Side-chain swaps in a nanobody designed against FabZ

The target was 3-hydroxyacyl-[acyl-carrier-protein] dehydratase FabZ.

Target sequence: MDIHAIVKQLPHRYPFLLVDKVIELERNTRIKAIKNVTCNEPYFMGHFPGRPVMPGVLILEALAQAAGLLAFDAMGKVPDENNLYYLVGIDGARFKRPVEPGDQLILAITIDRVRGGIWKFKGLASVGDEVACEAELMCTMRSVGEPDRS

Starting nanobody, numbered sequentially along the chain: QVQLQESGGGLVQPGGSLRLSCAASGFTSNVVADNWVRQAPGEGREWVSSIEWDTGSTYYADSVKGRFTIARDNVKNTLYLLMDSLKSDDTAVYYCARLHGRDGSLFLLSLSWGQGTQVTVSS

Co-folded model of the target and the binder:
Amino acid sequence: MDIHAIVKQLPHRYPFLLVDKVIELERNTRIKAIKNVTCNEPYFMGHFPGRPVMPGVLILEALAQAAGLLAFDAMGKVPDENNLYYLVGIDGARFKRPVEPGDQLILAITIDRVRGGIWKFKGLASVGDEVACEAELMCTMRSVGEPDRS
Amino acid sequence: QVQLQESGGGLVQPGGSLRLSCAASGFTSNVVADNWVRQAPGEGREWVSSIEWDTGSTYYADSVKGRFTIARDNVKNTLYLLMDSLKSDDTAVYYCARLHGRDGSLFLLSLSWGQGTQVTVSS
């Protein structure tokens, strides 16, 4: 799945889109995607001046976007004005090495559980054979115009 | 707007210590990182140290490791640089800089700079 397909499956755009390519997709099971980290990322102007390191929170956002691709594929849906995808929780986030320009970040997501419109994922972000981040992600889809349900 | 004001610079002898402060006002939400950067006369800016907002992770240039400590006080919204074992090579104007989101977005970023404080290490 190339970038042209990804932008049909995610609403995110420059500079919010953090997934460049999908290299592996097993329906209802798992996805493996790529983020190429370059010196031209907007956050590197100040994270840090003269010492670029990708913020941990944006590694988690990249994982959440890969999870969104997996969820939309599993549902047989595309994002539109009537369907919104939300990250609602992150648990057990651990950051194990810095991610820097020149790194290719591999975003591996596995569906852990789907219940009542709540999606739980196991997320692993890697550079080569080294783990950069691991976390558990919780996401939901909300239809526009439906009443909010507590 | 984020406004940053450094203080605590001055003249100190080699081997001495200083504590720099950077008081922040204005927008204080969606902070990504706080930084210390220095500029010696006739030279470019040199990164010194940083702290990530969400993880608290600290980073140091090799030239200051073991001598400088970055810290922040979130209650006072103040960033510190504790400088020990100062050398003549540490003589510079020290700036604090804050990377933060504009308009509540992590993708509309601004880097705000203070005015700088002079540190002079001289015998």
């Amino acid at each position: 799945m190339d970038i042209h397909a990804i932008v049909k499956q995610l609403p995110h755009r420059y500079p919010f889109l953090l997934v460049d390519k999908v290299i592996e997709l097993e329906r209802n099971t798992r996805i493996k995607a790529i983020k190429n980290v370059t010196c031209n990322e907007p956050y590197f102007m100040g994270h840090f001046p003269g010492r670029p390191v990708m913020p941990g929170v944006l590694i988690l956002e990249a994982l959440a976007q890969a999870a969104g691709l997996l969820a939309f594929d599993a549902m047989g849906k595309v994002p539109d004005e009537n369907n919104l995808y939300y990250l609602v929780g992150i648990d057990g986030a651990r950051f194990k090495r810095p991610v820097e320009p020149g790194d290719q970040l591999i975003l591996a997501i596995t569906i852990d559980r789907v219940r009542g419109g709540i999606w739980k994922f196991k997320g692993l972000a890697s550079v080569g054979d080294e783990v950069a981040c691991e976390a558990e992600l919780m996401c939901t889809m909300r239809s526009v115009g439906e009443p909010d349900r507590s | 707007q984020v406004q940053l004001q450094e203080s605590g610079g001055g003249l100190v002898q080699p081997g001495g210590s200083l504590r720099l402060s950077c008081a922040a006002s204005g927008f204080t939400s969606n902070v990504v990182a706080d930084n210390w950067v220095r500029q010696a006369p006739g030279e470019g800016r040199e990164w010194v140290s940083s702290i990530e907002w969400d993880t608290g992770s600290t980073y140091y240039a090799d030239s200051v490791k073991g001598r400088f400590t970055i810290a922040r006080d979130n209650v006072k919204n103040t960033l510190y640089l504790l400088m020990d074992s100062l050398k003549s090579d540490d003589t510079a104007v020290y700036y604090c800089a804050r990377l933060h989101g504009r308009d509540g977005s992590l993708f509309l970023l601004s880097l705000s700079w203070g005015q700088g404080t002079q540190v002079t290490v001289s015998s």

All structures and outcomes described here were computed, and none was confirmed by experiment.

The first design combined two swaps in the binder's CDR2, W53Y and T55I, and outperformed the starting nanobody in silico. Neither tryptophan nor tyrosine at position 53 kept a consistent contact with the target. T55 had rested against target F95 alone, whereas I55 also reached target G56 and V57. A larger, fully nonpolar side chain plausibly suited this hydrophobic patch, although the two swaps were not tested separately. Both were carried forward into the running best.

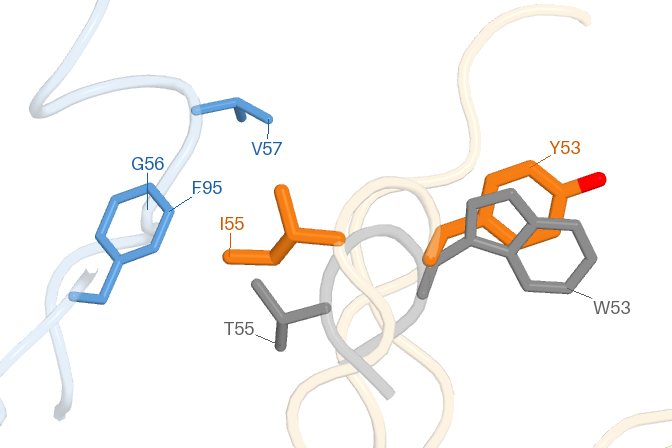
The T55I and W53Y swaps with target G56, V57 and F95, showing old side chains in gray, new ones in orange and target residues in blue. Dashes in these pictures mark polar contacts in a single prediction; the text goes by what most predictions agree on, which may be fewer bonds.

The second design paired the reversion I55T with L111S in CDR3 and was a far poorer predicted binder than the running best. Before the swaps, binder I55 had covered target G56, V57 and F95, and binder L111 had lain against target M45, G46 and P49. The variant could not be placed reliably on the target, so its contacts were unknown. Making two nonpolar contact residues smaller and more polar at once may have removed too much packing. Neither swap was kept.

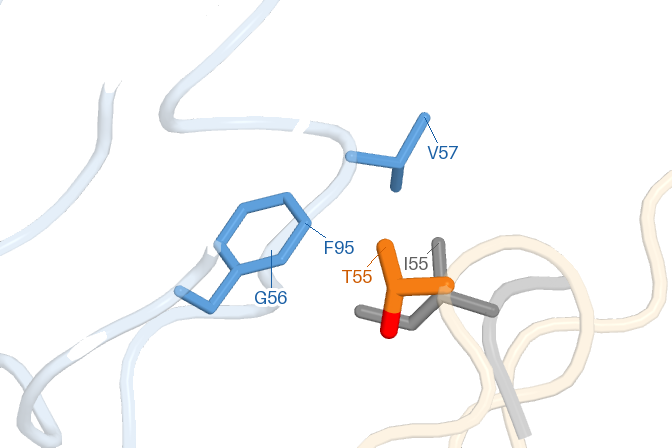
The I55T swap beside target G56, V57 and F95.

With the single CDR3 swap L99T, predicted affinity was far higher. The leucine had touched target Y43, M45, G46 and H47. The threonine touched only G46, but formed a hydrogen bond to its backbone. Elsewhere, binder F107 gained a contact with target L18 and a backbone-to-backbone hydrogen bond with target Y43, while binder N35 lost its hydrogen bond to target G46 and binder L111 lost contact with target M45. Glycine leaves its backbone accessible, and a small hydroxyl-bearing partner probably took advantage of this while letting CDR3 settle more favorably. This design became the running best.

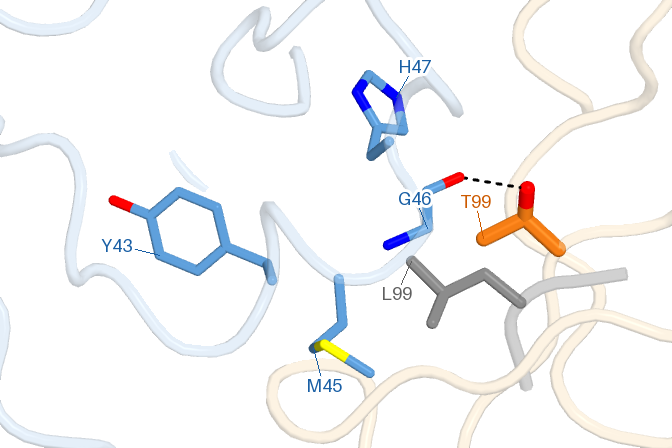
The L99T swap with target Y43, M45, G46 and H47.

A design carrying I55T and L111A performed about the same as the running best in silico and was not adopted. Binder T55 kept target G56 and F95 but lost V57, and A111 only grazed target G46 and P49, against which the leucine had packed. Binder V37 also lost target P49. In return, binder T99 and L109 both reached target H47, and L109 formed a backbone-to-backbone hydrogen bond with target G46, gains that may have offset the losses. The contrast with the second design could have arisen from alanine in place of serine at binder position 111, from the presence of T99, or from both.

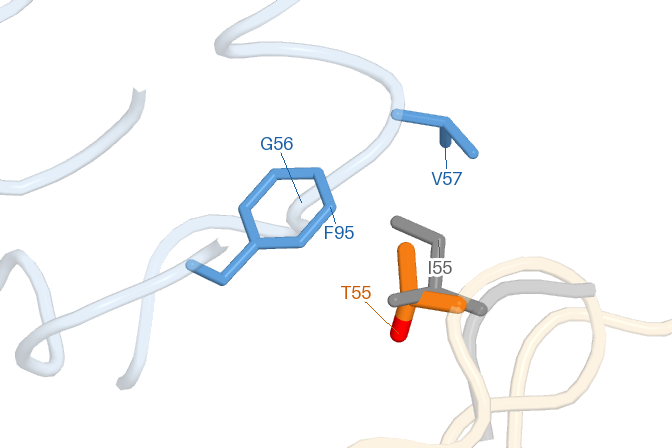
Target G56, V57 and F95 around the I55T swap.

T99H lowered predicted affinity sharply, and the threonine was retained. The histidine contacted target Y43, G46 and H47 but did not hydrogen-bond to the G46 backbone. The backbone bond between binder F107 and target Y43 also disappeared, although binder V32 gained a contact with target P55. Like leucine before it, histidine touched more of the target than threonine did and fared worse. This suggested that small size and a well-placed hydroxyl mattered more here than breadth of contact or polarity alone.

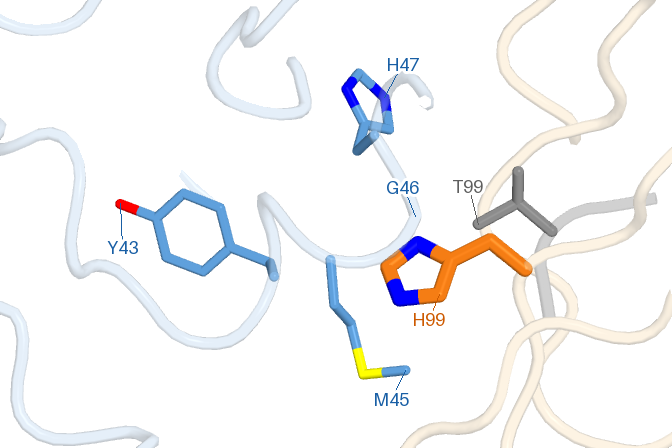
The T99H swap with target Y43, M45, G46 and H47.

Together, the CDR2 swaps D54N and I55W left predicted affinity essentially unchanged. Binder D54 had brushed target V57, and N54 had no persistent partner. The tryptophan kept target V57 and F95, gave up G56, and extended to L60, I90 and A93. The hydrophobic patch thus appeared to have room for a large aromatic side chain, but the wider contact brought no net benefit in this pairing. The running best stayed as it was.

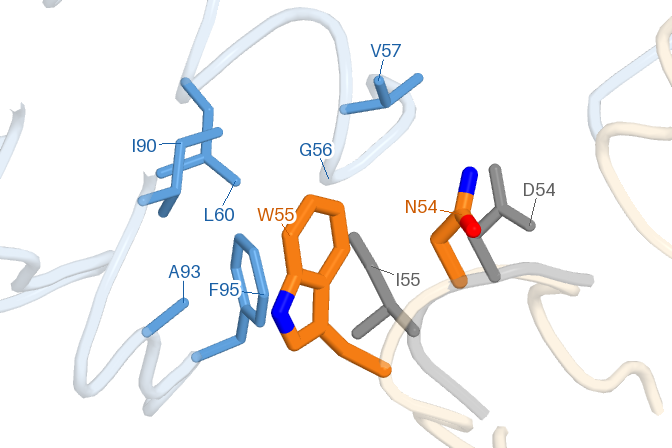
The I55W and D54N swaps with target G56, V57, L60, I90, A93 and F95.

The next design, S57Y in CDR2, underperformed in silico and was set aside. The serine had made only marginal contact with target F95. The tyrosine packed against that ring, but the hydrogen bond from binder E52 to target H47 was lost. One possible reading was that the added bulk shifted CDR2, trading a well-aligned polar interaction for a less valuable aromatic contact.

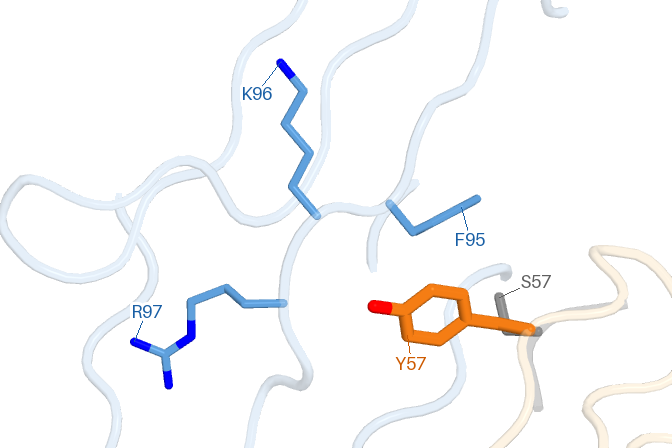
The S57Y swap near target F95, K96 and R97.

Combining A33M in CDR1 with I55T produced a much poorer predicted binder, and both swaps were dropped. In the running best, the methyl group of binder A33 sat against target F48, and binder I55 covered target G56, V57 and F95. No dependable arrangement of the complex emerged for the variant. Because I55T had been tolerated alongside L111A, crowding by the longer methionine was a reasonable suspicion, but this design could not separate the two effects.

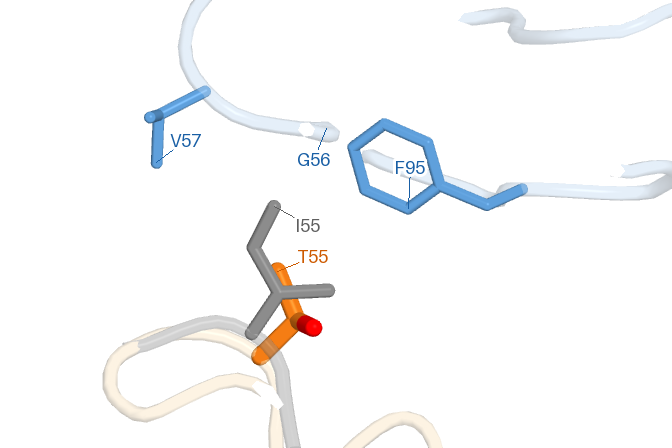
The I55T swap with target G56, V57 and F95, the variant laid onto the earlier design's pose.

N35W, also in CDR1, underperformed the running best by a wide margin in silico and was not kept. The asparagine had packed against target P49, in a loop that binder V37, L111 and W113 also contacted. With tryptophan, the nanobody's position on the target became uncertain. An indole ring was probably too large for a site where several binder side chains already converged on one proline.

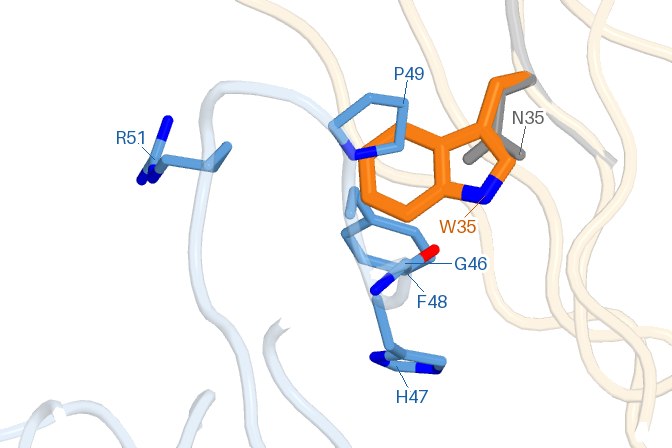
The N35W swap with target G46, H47, F48, P49 and R51, the variant superimposed on the earlier design's pose.

Predicted affinity was far lower when E52R in CDR2 was joined by L106N in CDR3. Binder E52 had lain against target H47 and hydrogen-bonded both to that residue and to the backbone of target G56. Binder L106 had only skimmed target Y43 and L58. The variant gave no trustworthy binding geometry. Replacing a hydrogen-bond-accepting carboxylate with a longer, positively charged donor seemed the likelier cause, though a contribution from L106N could not be excluded. The pair was discarded.

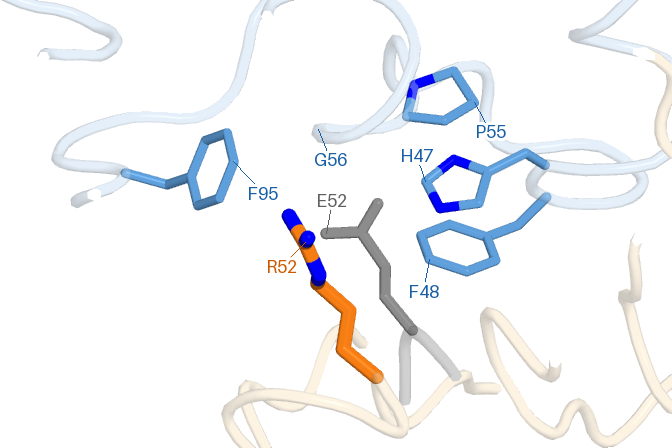
The E52R swap with target H47, F48, P55, G56 and F95.

The CDR2 swap Y59K made the nanobody a far poorer predicted binder, so tyrosine remained. Its ring had rested on target F48 and V53, whereas the lysine variant could not be positioned with confidence. A flexible, charged chain was presumably a poor substitute for a flat aromatic surface against these nonpolar residues, particularly if its charge had to be shielded from water.

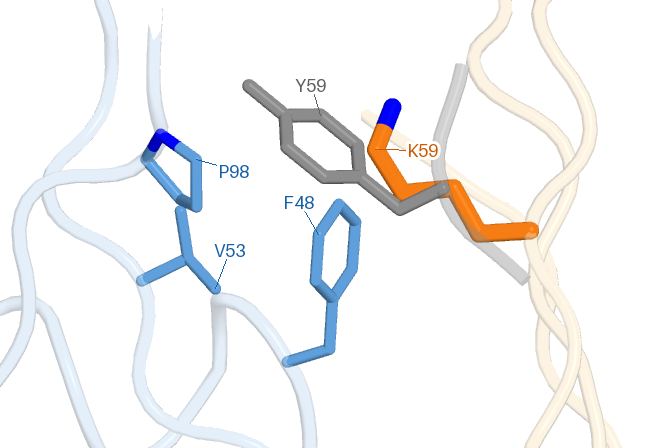
The Y59K swap beside target F48, V53 and P98.

On its own, E52N underperformed heavily in silico and was rejected. The modelled complex was too uncertain to show what the asparagine touched. Being shorter than glutamate and uncharged, it may have been unable to bridge target H47 and the backbone of target G56. This design isolated binder position 52, as the arginine design had not, and indicated that merely being polar was not enough there.

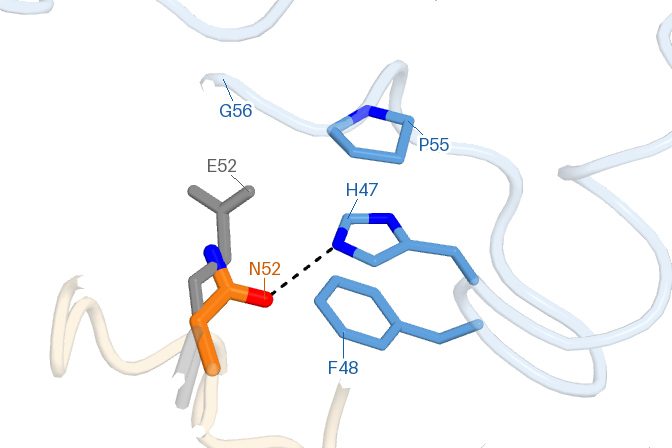
The E52N swap with target H47, F48, P55 and G56.

D54L in CDR2 yielded neither a better nor a poorer predicted binder, and the aspartate was left in place. Both side chains made only glancing contact with target V57. Exchanging a charge for a hydrophobic group therefore created no real packing. Along with the earlier design containing D54N, this suggested that binder position 54 lay at the tolerant edge of the interface.

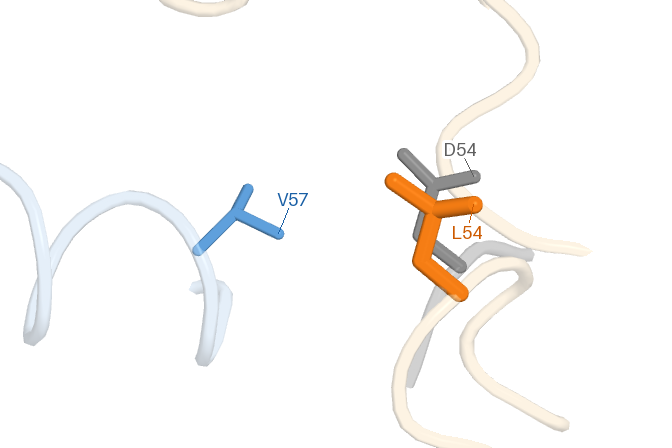
The D54L swap next to target V57.

For I55S, predicted affinity was much lower, and isoleucine was kept. The serine retained target F95 but lost G56 and V57, and closer packing of binder D54 on target V57 did not make up the difference. Serine was the smallest and most polar residue tried at binder position 55. Threonine, which has an extra methyl group, and tryptophan had each been tolerated in one pairing, so the site seemed to need some nonpolar bulk more than one exact shape.

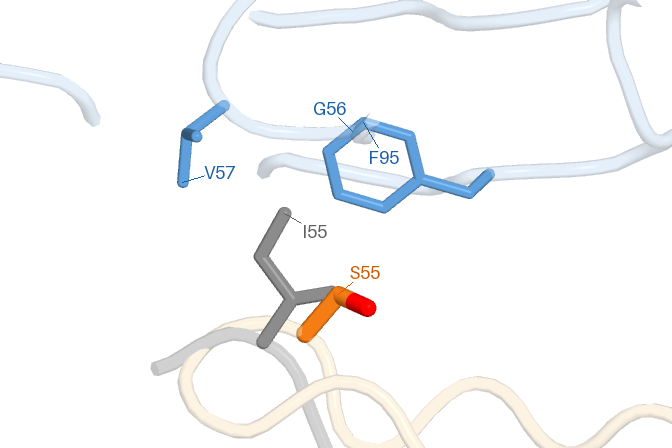
The I55S swap with target G56, V57 and F95.

A design with two CDR3 swaps, L106F and L109F, roughly matched the running best in silico and was not carried forward. Binder L106 had lightly touched target Y43 and L58, and F106 kept only the faint contact with L58. Binder F109 preserved the leucine's packing on target Y43 and added H47. Aromatic rings were apparently accommodated at both positions, with no net advantage when introduced together.

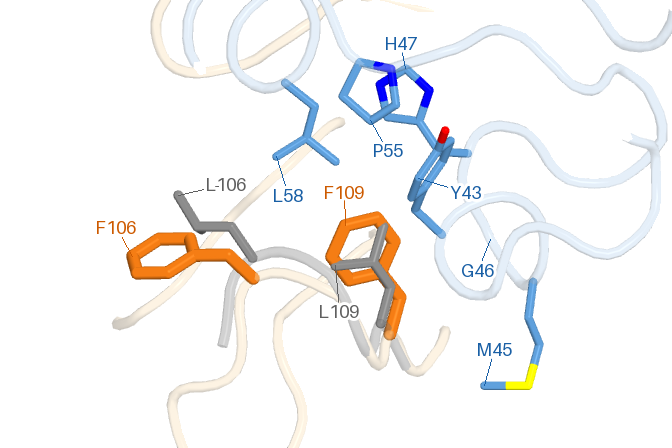
The L109F and L106F swaps with target Y43, M45, G46, H47, P55 and L58.

Introduced alone, A33M gave a far poorer predicted binder and was not retained. The alanine had packed on target F48, and with methionine the nanobody again lacked a well-defined placement. This swap was thus sufficient to produce a large loss without the I55T that had accompanied it earlier. The space between CDR1 and the target's F48 ring probably admitted only a small side chain.

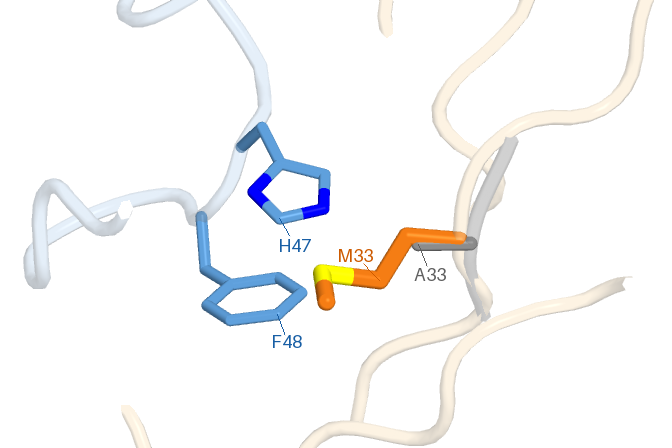
The A33M swap with target H47 and F48, the variant overlaid on the earlier design's pose.

The best design overall was the third, which carried W53Y, T55I and L99T. It far outperformed the starting nanobody in silico, and its interface was predicted with moderate confidence.

Final sequence: QVQLQESGGGLVQPGGSLRLSCAASGFTSNVVADNWVRQAPGEGREWVSSIEYDIGSTYYADSVKGRFTIARDNVKNTLYLLMDSLKSDDTAVYYCARTHGRDGSLFLLSLSWGQGTQVTVSS

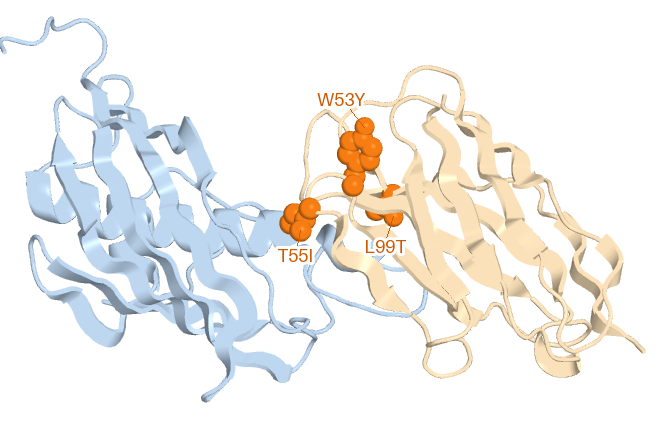
The whole final complex, with the target in pale blue, the binder in pale orange and the side chains changed by W53Y, T55I and L99T as orange spheres.

Taken together, the predictions favored a binder that fitted closely around the target loop from G46 to R51, with compact residues at the center and nonpolar packing on either side. At binder position 99 they favored threonine, hydrogen-bonded to the target's G46 backbone, and at position 52 glutamate, bridging target H47 and G56. They also favored a small A33 and an aromatic Y59 against target F48, a modestly sized N35 against target P49, and a hydrophobic residue such as isoleucine at position 55, facing target G56, V57 and F95. Binder F107 packed on target P15, F16, L18, Y43 and L58, and framework residues V37, W47 and W113 lined the central loop, but none of these was varied.

The predictions disfavored added bulk at binder positions 33, 35, 57 and 99, serine at 55, lysine at 59 and loss of the glutamate at 52. Binder positions 54, 106 and 109 accepted some swaps without gain, and the evidence at 111 was mixed. Touching more target residues did not by itself raise predicted affinity, and was best avoided where it came at the cost of the hydrogen bonds to target Y43, G46 or H47.